# Shaping a minibinder against a hydrogenase expression/formation protein

The starting design was an 81-residue helical minibinder, and modelling could not place it reliably on its target, a bacterial hydrogenase expression/formation protein. All structures and effects on binding described here were computed, not measured.

Target sequence: MFSPLMQQIITREGLPVLSAETLDGFAQDAGDMVLMVGGDWKRHVEVNDLAVILPELLKAAGGQLTGAVLDRASEREIQTRFRFNRYPVLIFLRDGQYLGRIQKVLDWADYIAEINAILARAPSDPPPYEFPDGCAPAQTAN

Starting binder sequence: NNRRGRIISRRAVKSIAIIFLDEEKAQGIDTEDEALLRRLVRAFIRDRFSRLANNPEARELVEEAIDEMARQAIEYFRRNR

In silico complex, binder last:
């Protein structure tokens, strides 16, 4: 179940709601896209923060970036696929291939900078799972 | 942690304020008229963040956001004179 606010935003903005089954087809046709994976809004108040800002991020991208939201039932499968461990998360794809992600709510200017950096990348595999602070091995040591 | 049951955080309110200021700067509007700024902020929220503006549970937060955004706008314009 999406939060009441998130549901109203999805409906008003016409944001596609995808499942694990529909994601690949959608993403392959979309070019560059961002997928919002919200998590349990009763546990993560940041879901509403991101839901409010997401349409504005899409407008700031000037049509360069297609937005969609993942349904709640597909979240565990997509978490396994993209190896993230924090909600809410934005997953960026190019022609269905992983481009990058943002696992935390940022200030506006930081979102703009991070999205521009992600969109300049080449597609890659998702990184290994991140560990909590103080326990994370350096995955980029090589 | 200042998440006192609000439907969005103060960080999100700050982001909304930045978006408002960027648009006012682009429009060339520079004023210290608090009543005018509050009207401009309210119109901005109703236009760009209608789901927040029309949510009864967000009414107090919206008024707090209008106050914060108007105050930040006045502060910004004074600093840049």
């Amino acid at each position: 179940m999406f939060s009441p606010l998130m549901q109203q935003i999805i409906t008003r903005e016409g944001l596609p709601v995808l499942s694990a089954e529909t994601l690949d087809g959608f993403a392959q046709d979309a070019g560059d896209m961002v997928l919002m994976v919200g998590g349990d809004w009763k546990r993560h108040v940041e879901v509403n923060d991101l839901a409010v800002i997401l349409p504005e991020l899409l407008k700031a991208a000037g049509g360069q970036l297609t937005g969609a939201v993942l349904d709640r039932a597909s979240e565990r499968e997509i978490q396994t696929r993209f190896r993230f461990n924090r909600y809410p998360v934005l997953i960026f794809l190019r022609d269905g291939q992983y481009l990058g992600r943002i696992q935390k709510v940022l200030d506006w200017a930081d979102y703009i900078a991070e999205i521009n950096a992600i969109l300049a990348r080449a597609p890659s595999d998702p990184p290994p799972y991140e560990f909590p602070d103080g326990c994370a091995p350096a995955q980029t040591a090589n | 942690n200042n998440r006192r049951g609000r439907i969005i955080s103060r960080r999100a309110v700050k982001s909304i304020a930045i978006i408002f200021l960027d648009e006012e700067k682009a429009q060339g509007i520079d004023t210290e008229d608090e009543a005018l700024l509050r009207r401009l902020v309210r119109a901005f929220i109703r236009d760009r963040f209608s789901r927040l503006a029309n949510n009864p549970e967000a009414r107090e937060l919206v008024e707090e956001a209008i106050d914060e955004m108007a105050r930040q706008a006045i502060e910004y314009f004074r600093r840049n004179r």

Each mutant was made from, and compared with, the best design so far, called the template. Substitutions always refer to the binder.

## 1. R48V+L52F

In the R48V+L52F mutant, predicted recognition of the target was poorer. Binder helix 2 lost a positive charge, and a leucine in helix 3 became aromatic. Neither design had a dependable placement, so contacts could not explain the decline.

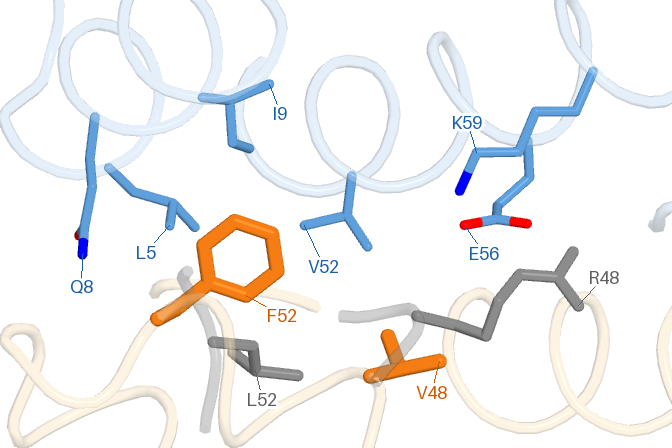
R48V+L52F with target L5, Q8, I9, V52, E56 and K59, showing old side chains in gray, new ones in orange and target residues in blue. Throughout, dashed lines are the polar contacts of just the one model drawn; the text goes by what most predictions agree on, which may be fewer bonds.

## 2. R3S+K14R

The R3S+K14R mutant was predicted to bind more weakly than the template. It removed a charge near the binder's N terminus and exchanged one basic side chain for another in helix 1. The binding mode stayed uncertain, as did the cause.

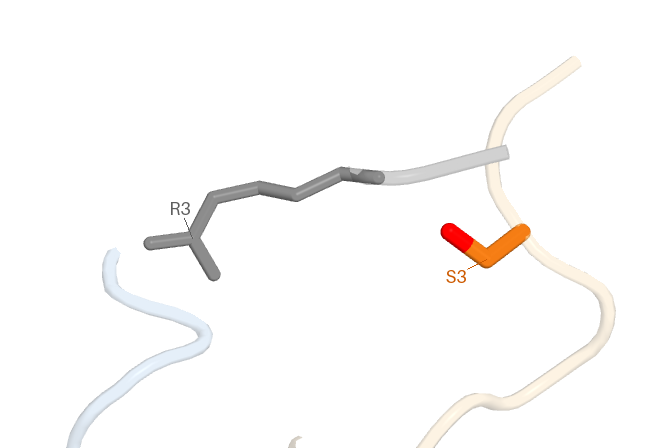
R3S, with the old binder laid onto the new pose and no target residue close enough to draw.

## 3. L52K

Relative to the template, L52K seemed to disfavor complex formation in the model. This lone substitution suggested that a charged side chain suited binder position 52 less well than leucine, although no trustworthy complex showed why.

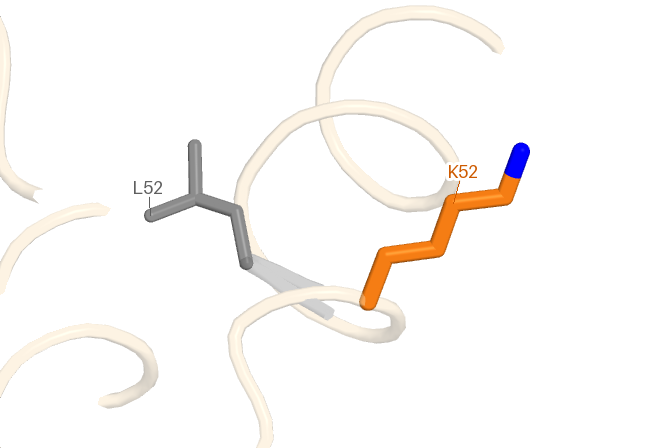
L52K, with the old binder laid onto the new pose and no target residue within drawing range.

## 4. K14R+L52T

In the K14R+L52T mutant, computed recognition was poorer. Binder position 14 kept its charge, while position 52 became smaller and more polar. Again there was no settled interface to interpret, and the starting design remained the template.

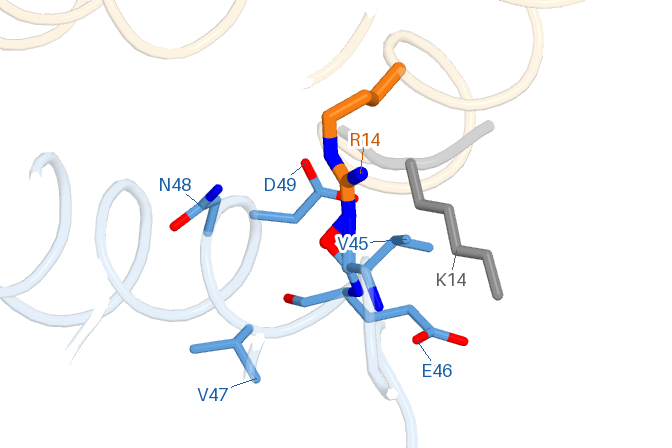
K14R with target V45, E46, V47, N48 and D49, the old binder laid onto the new pose.

## 5. I7L+R51E

The I7L+R51E mutant was predicted to bind far more strongly than the template, and a defined interface emerged. Binder L7, in a loop, rested against target L5 and made a backbone hydrogen bond to target N48. Binder E51, in helix 3, lay against L5, Q8, I9 and R12 of a target helix, forming a salt bridge with that arginine.

Reversing the charge plausibly turned repulsion between two arginines into attraction, though the two substitutions were not tested separately. Both were carried forward.

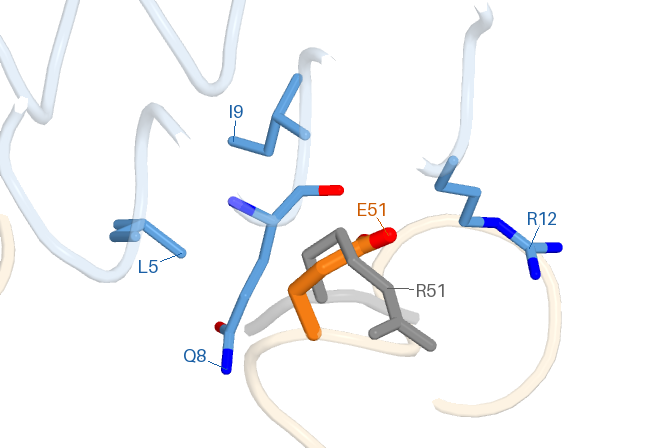
R51E with target L5, Q8, I9 and R12.

## 6. I18G

Relative to the template, I18G seemed to favor complex formation in the model. Binder I18, in helix 1, had leaned on target W108, which glycine only grazed. Elsewhere, binder I8 reached target V52, and binder K14 settled against target D107 in a salt bridge. Removing bulk beside the tryptophan may have let helix 1 seat better, outweighing glycine's usual cost to a helix. I18G joined the template.

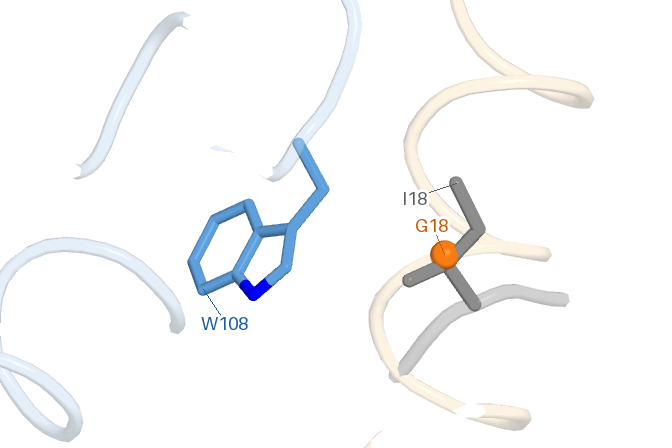
I18G with target W108.

## 7. G18Y+S50N

In the G18Y+S50N mutant, predicted recognition was far poorer. Binder Y18 restored substantial contact with target W108, and binder N50 hydrogen-bonded to target R12, which serine had hardly reached. However, binder I8 lost target V52, and binder K14 lost target D107. These were the very contacts gained with glycine, suggesting that bulk at position 18 had shifted the helix back, though S50N may have contributed.

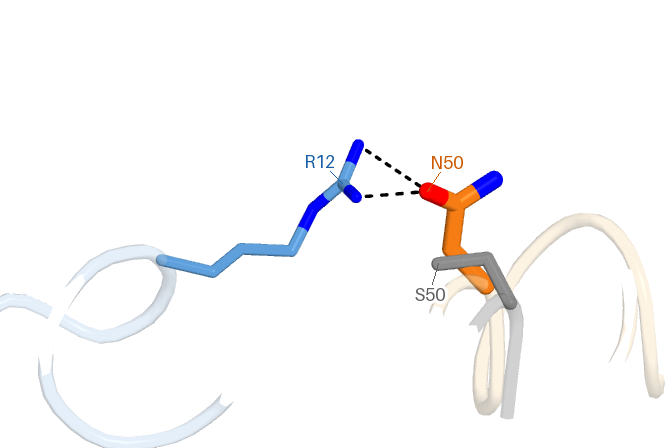
S50N with target R12.

## 8. A12V+E51D

The A12V+E51D mutant was expected to bind far more weakly than the template. In binder helix 1, position 12 extended its contact from target D49 to V52 and I53 as well, while binder I8 lost target D49 and V52. Binder D51 kept the salt bridge to target R12 but no longer reached target L5 or Q8. Aspartate may have been too short, valine too bulky, or both.

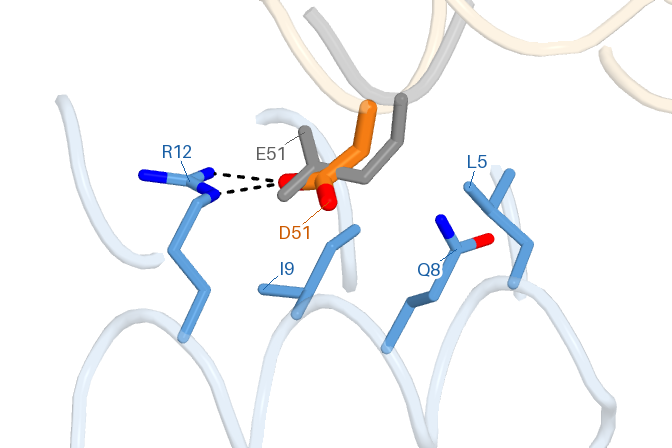
E51D with target L5, Q8, I9 and R12.

## 9. I8Y+K14R

Relative to the template, I8Y+K14R was predicted to disfavor complex formation strongly. Binder I8 had nestled against target N48, D49 and V52, and binder K14 had paired with target D107. The mutant could no longer be placed reliably. Perhaps tyrosine did not fit the space used by isoleucine, but its effect could not be separated from that of K14R.

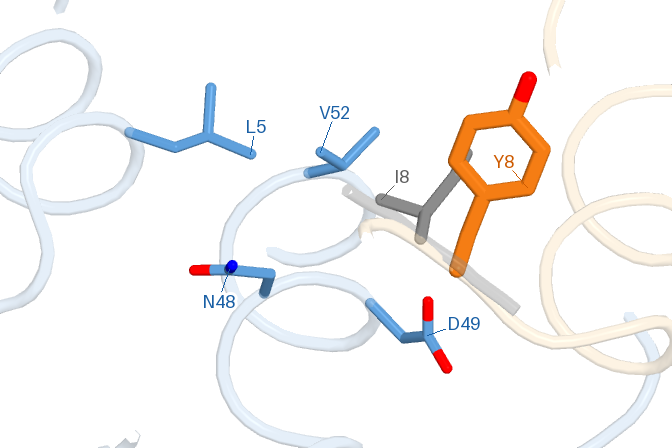
I8Y with target L5, N48, D49 and V52.

## 10. L7K+I16K

In the L7K+I16K mutant, modelled recognition was much poorer. Binder L7 had contacted target L5 and N48, and binder I16 had brushed target V52. With lysine at both positions, no clear binding mode remained. A likely reason was the cost of bringing charged groups against nonpolar surface.

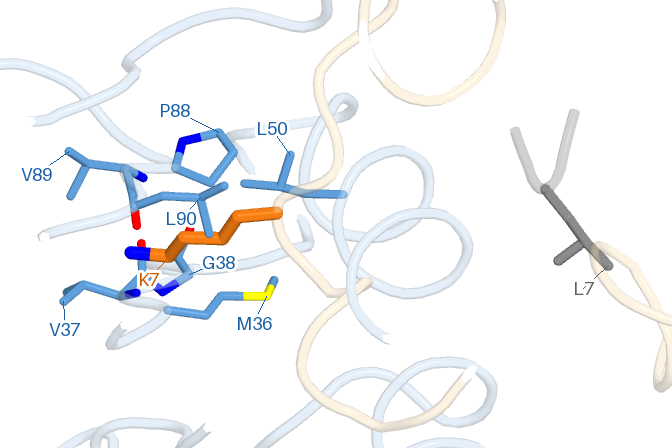
L7K with target M36, V37, G38, L50, P88, V89 and L90, the mutant laid onto the earlier design's pose.

## 11. I8K+S50N

The I8K+S50N mutant was predicted to bind much more weakly than the template. Binder I8 had met target N48, D49 and V52, with binder S50 at the edge of target R12, but the mutant's placement was uncertain. Despite the nearby target aspartate, position 8 may have needed a compact hydrophobic group more than a positive charge. The share due to S50N was unknown.

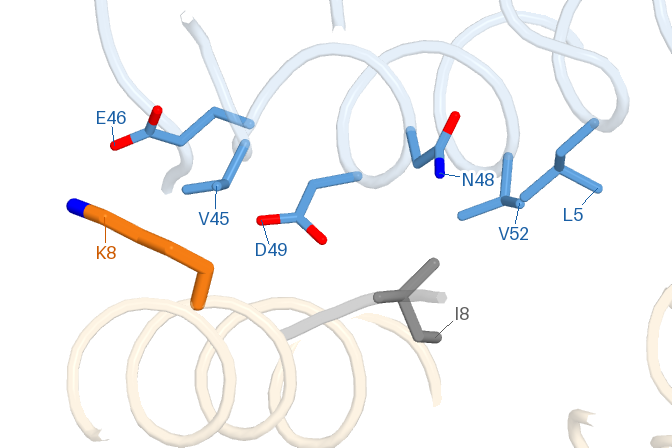
I8K with target L5, V45, E46, N48, D49 and V52, the mutant laid onto the earlier design's pose.

## 12. F49L+S50P

Relative to the template, F49L+S50P seemed to favor the modelled complex. Binder L49, in a loop, kept phenylalanine's contact with target V52 but gave up target E56. Binder P50 met target R12 more fully than serine had, while binder I8 lost target D49. Proline is often well suited to the start of a helix, and here it may have steadied the turn presenting binder E51. Both substitutions entered the template, their separate contributions unresolved.

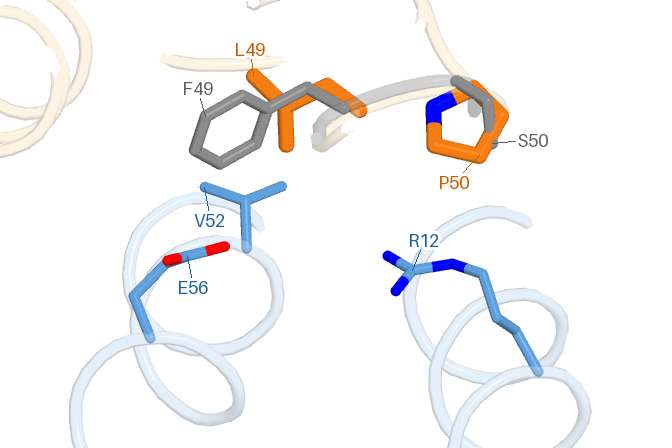
F49L+S50P with target R12, V52 and E56.

## 13. S15Y+I19W

In the S15Y+I19W mutant, computed recognition was far poorer. Binder Y15 gave up serine's hydrogen bond to the backbone of target L106 and spread across target I53, D107, W108 and Y111. Binder W19 met target E56 and W108, as isoleucine had. Meanwhile, binder I8 lost target V52, and binder K14 sat less closely against target D107. The two large rings may have propped helix 1 away from its preferred position.

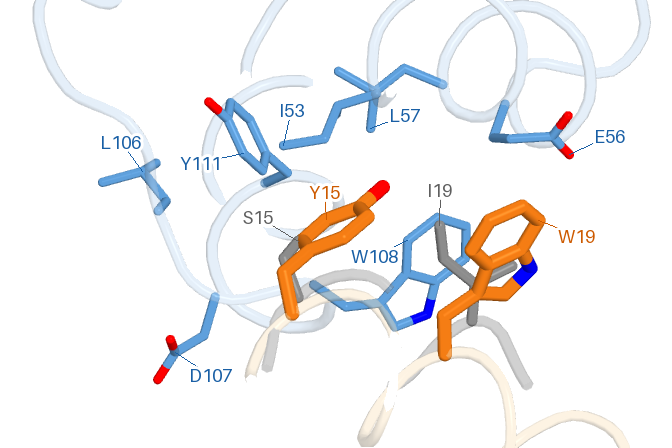
S15Y+I19W with target I53, E56, L57, L106, D107, W108 and Y111.

## 14. L7N+E51Q

The L7N+E51Q mutant was expected to bind far more weakly than the template. Binder N7 preserved the backbone hydrogen bond to target N48. Binder Q51 still lay along target L5, Q8 and I9 but lost target R12 and its salt bridge. Because glutamine closely matches glutamate in size, the missing charge was a plausible cause, although L7N could also have mattered. New contacts from binder G5 and R6 did not compensate.

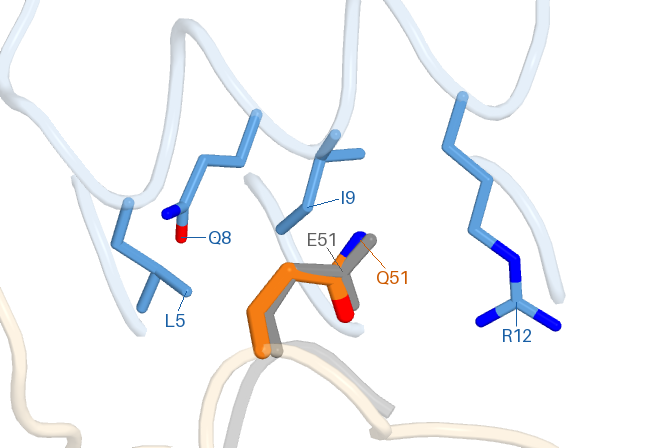
E51Q with target L5, Q8, I9 and R12.

## 15. K14R+E51A

Relative to the template, K14R+E51A seemed to disfavor the modelled complex strongly. Binder R14 retained the salt bridge to target D107, without lysine's close fit. Binder A51 lost target R12 and only skimmed target L5, Q8 and I9, while binder I8 and L49 both left target V52. Losing glutamate's charge and reach together probably accounted for much of the decline, though it was not isolated.

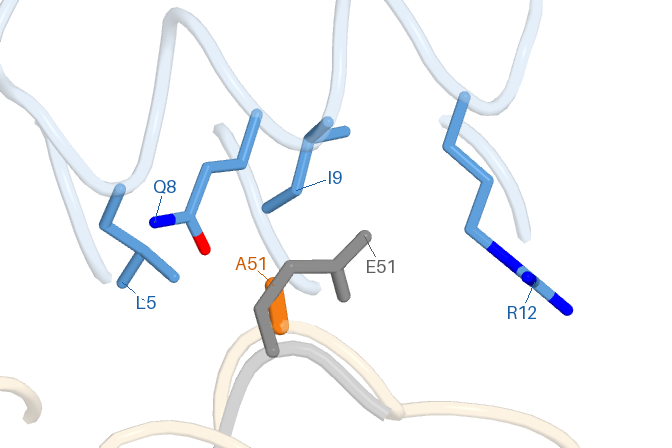
E51A with target L5, Q8, I9 and R12.

## 16. R46E

In the R46E mutant, predicted recognition was essentially intact. Neither side chain at this position in binder helix 2 made lasting contact with the target, which probably explained why a charge reversal mattered so little. The template kept R46.

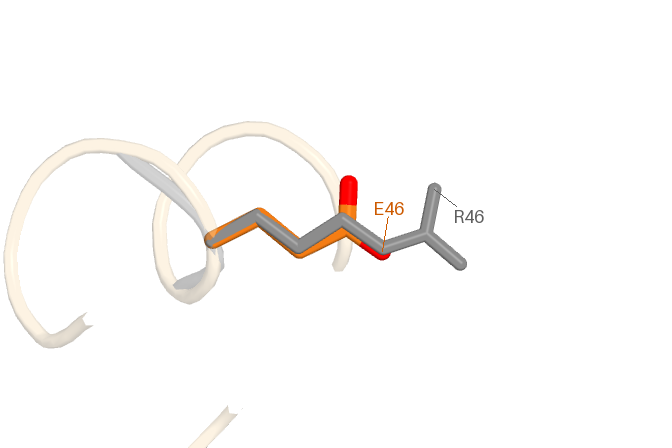
R46E, with no target residue near enough to draw.

## 17. A12G+G18S

The A12G+G18S mutant was predicted to bind more weakly than the template. Binder G12 lost most of alanine's contact with target D49, while binder S18 pressed closer to target W108. Binder I8 left target V52, binder K14 loosened against target D107, and binder S15 lost its hydrogen bond to target L106. Position 12 may have needed its methyl group, and even serine may have crowded position 18.

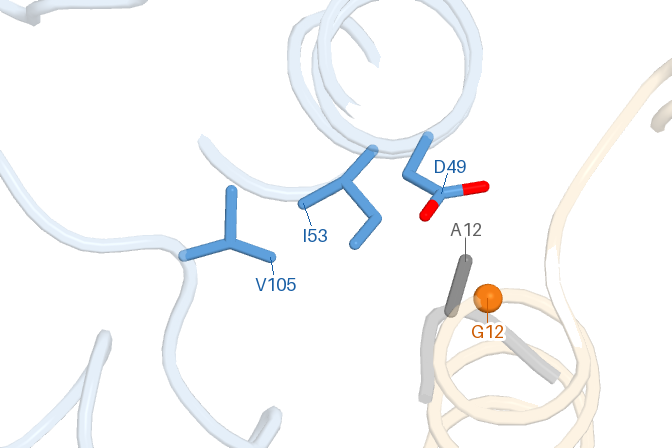
A12G with target D49, I53 and V105.

## 18. R3D+S15V

Relative to the template, R3D+S15V was predicted to favor complex formation. Binder R3 had touched target V45 and formed a salt bridge with target E46, whereas aspartate found no regular partner. Binder V15 traded serine's contacts with target L106 and D107 for target I53, W108 and Y111. Binder I16 engaged target V52 as binder I8 left it. A modest hydrophobic group in that nonpolar patch may have outweighed the lost polar contacts, though neither substitution was tested alone. Both were kept.

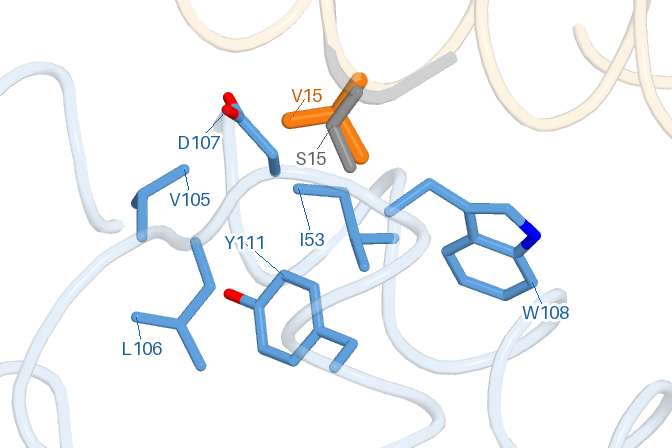
S15V with target I53, V105, L106, D107, W108 and Y111.

## The final design

Mutant 18 was the best overall, with predicted binding far better than that of the starting design. It carried R3D+I7L+S15V+I18G+F49L+S50P+R51E.

Final binder sequence: NNDRGRLISRRAVKVIAGIFLDEEKAQGIDTEDEALLRRLVRAFIRDRLPELANNPEARELVEEAIDEMARQAIEYFRRNR

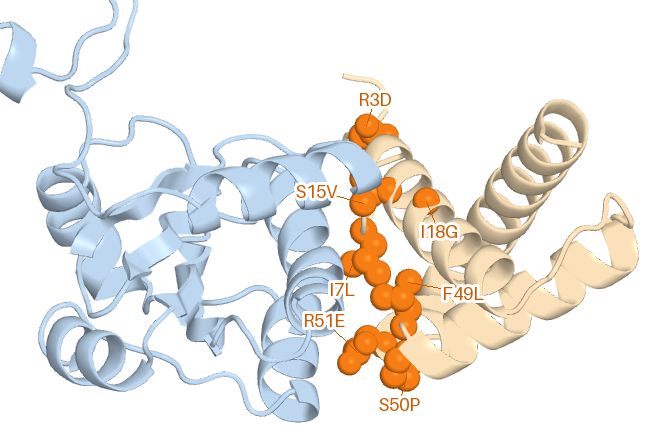
The whole final complex, with the target in pale blue, the binder in pale orange and side chains that differ from the start as orange spheres.

## What this target wants from a binder

The predictions favored glutamate at binder position 51, apparently because it both paired with target R12 and reached along target L5, Q8 and I9. Mutants carrying aspartate, glutamine or alanine there all fared far worse, each with a second substitution. Around it, binder L49, P50 and L52 supplied nonpolar contacts to target V52, R12 and L5, respectively.

Along binder helix 1, the predictions favored small side chains: alanine at 12 against target D49, valine at 15 among target I53, W108 and Y111, and glycine at 18 beside target W108. Only the glycine's benefit was shown in isolation. Aliphatic residues at binder positions 7, 8, 16 and 19 extended this surface.

Polar partners completed the modelled interface. Binder R11 and K14 formed salt bridges with target D107, as did binder R48 with target E56, while binder S9 and D22 hydrogen-bonded to target D49 and W108, respectively.

With the caution that most substitutions came in pairs, the predictions argued against lysine at binder positions 7, 8, 16 and 52, large aromatic rings at 8, 15, 18 and 19, and shortening or neutralizing E51. They favored matched charges and a snug fit over added bulk, which often gained contacts locally while costing others elsewhere.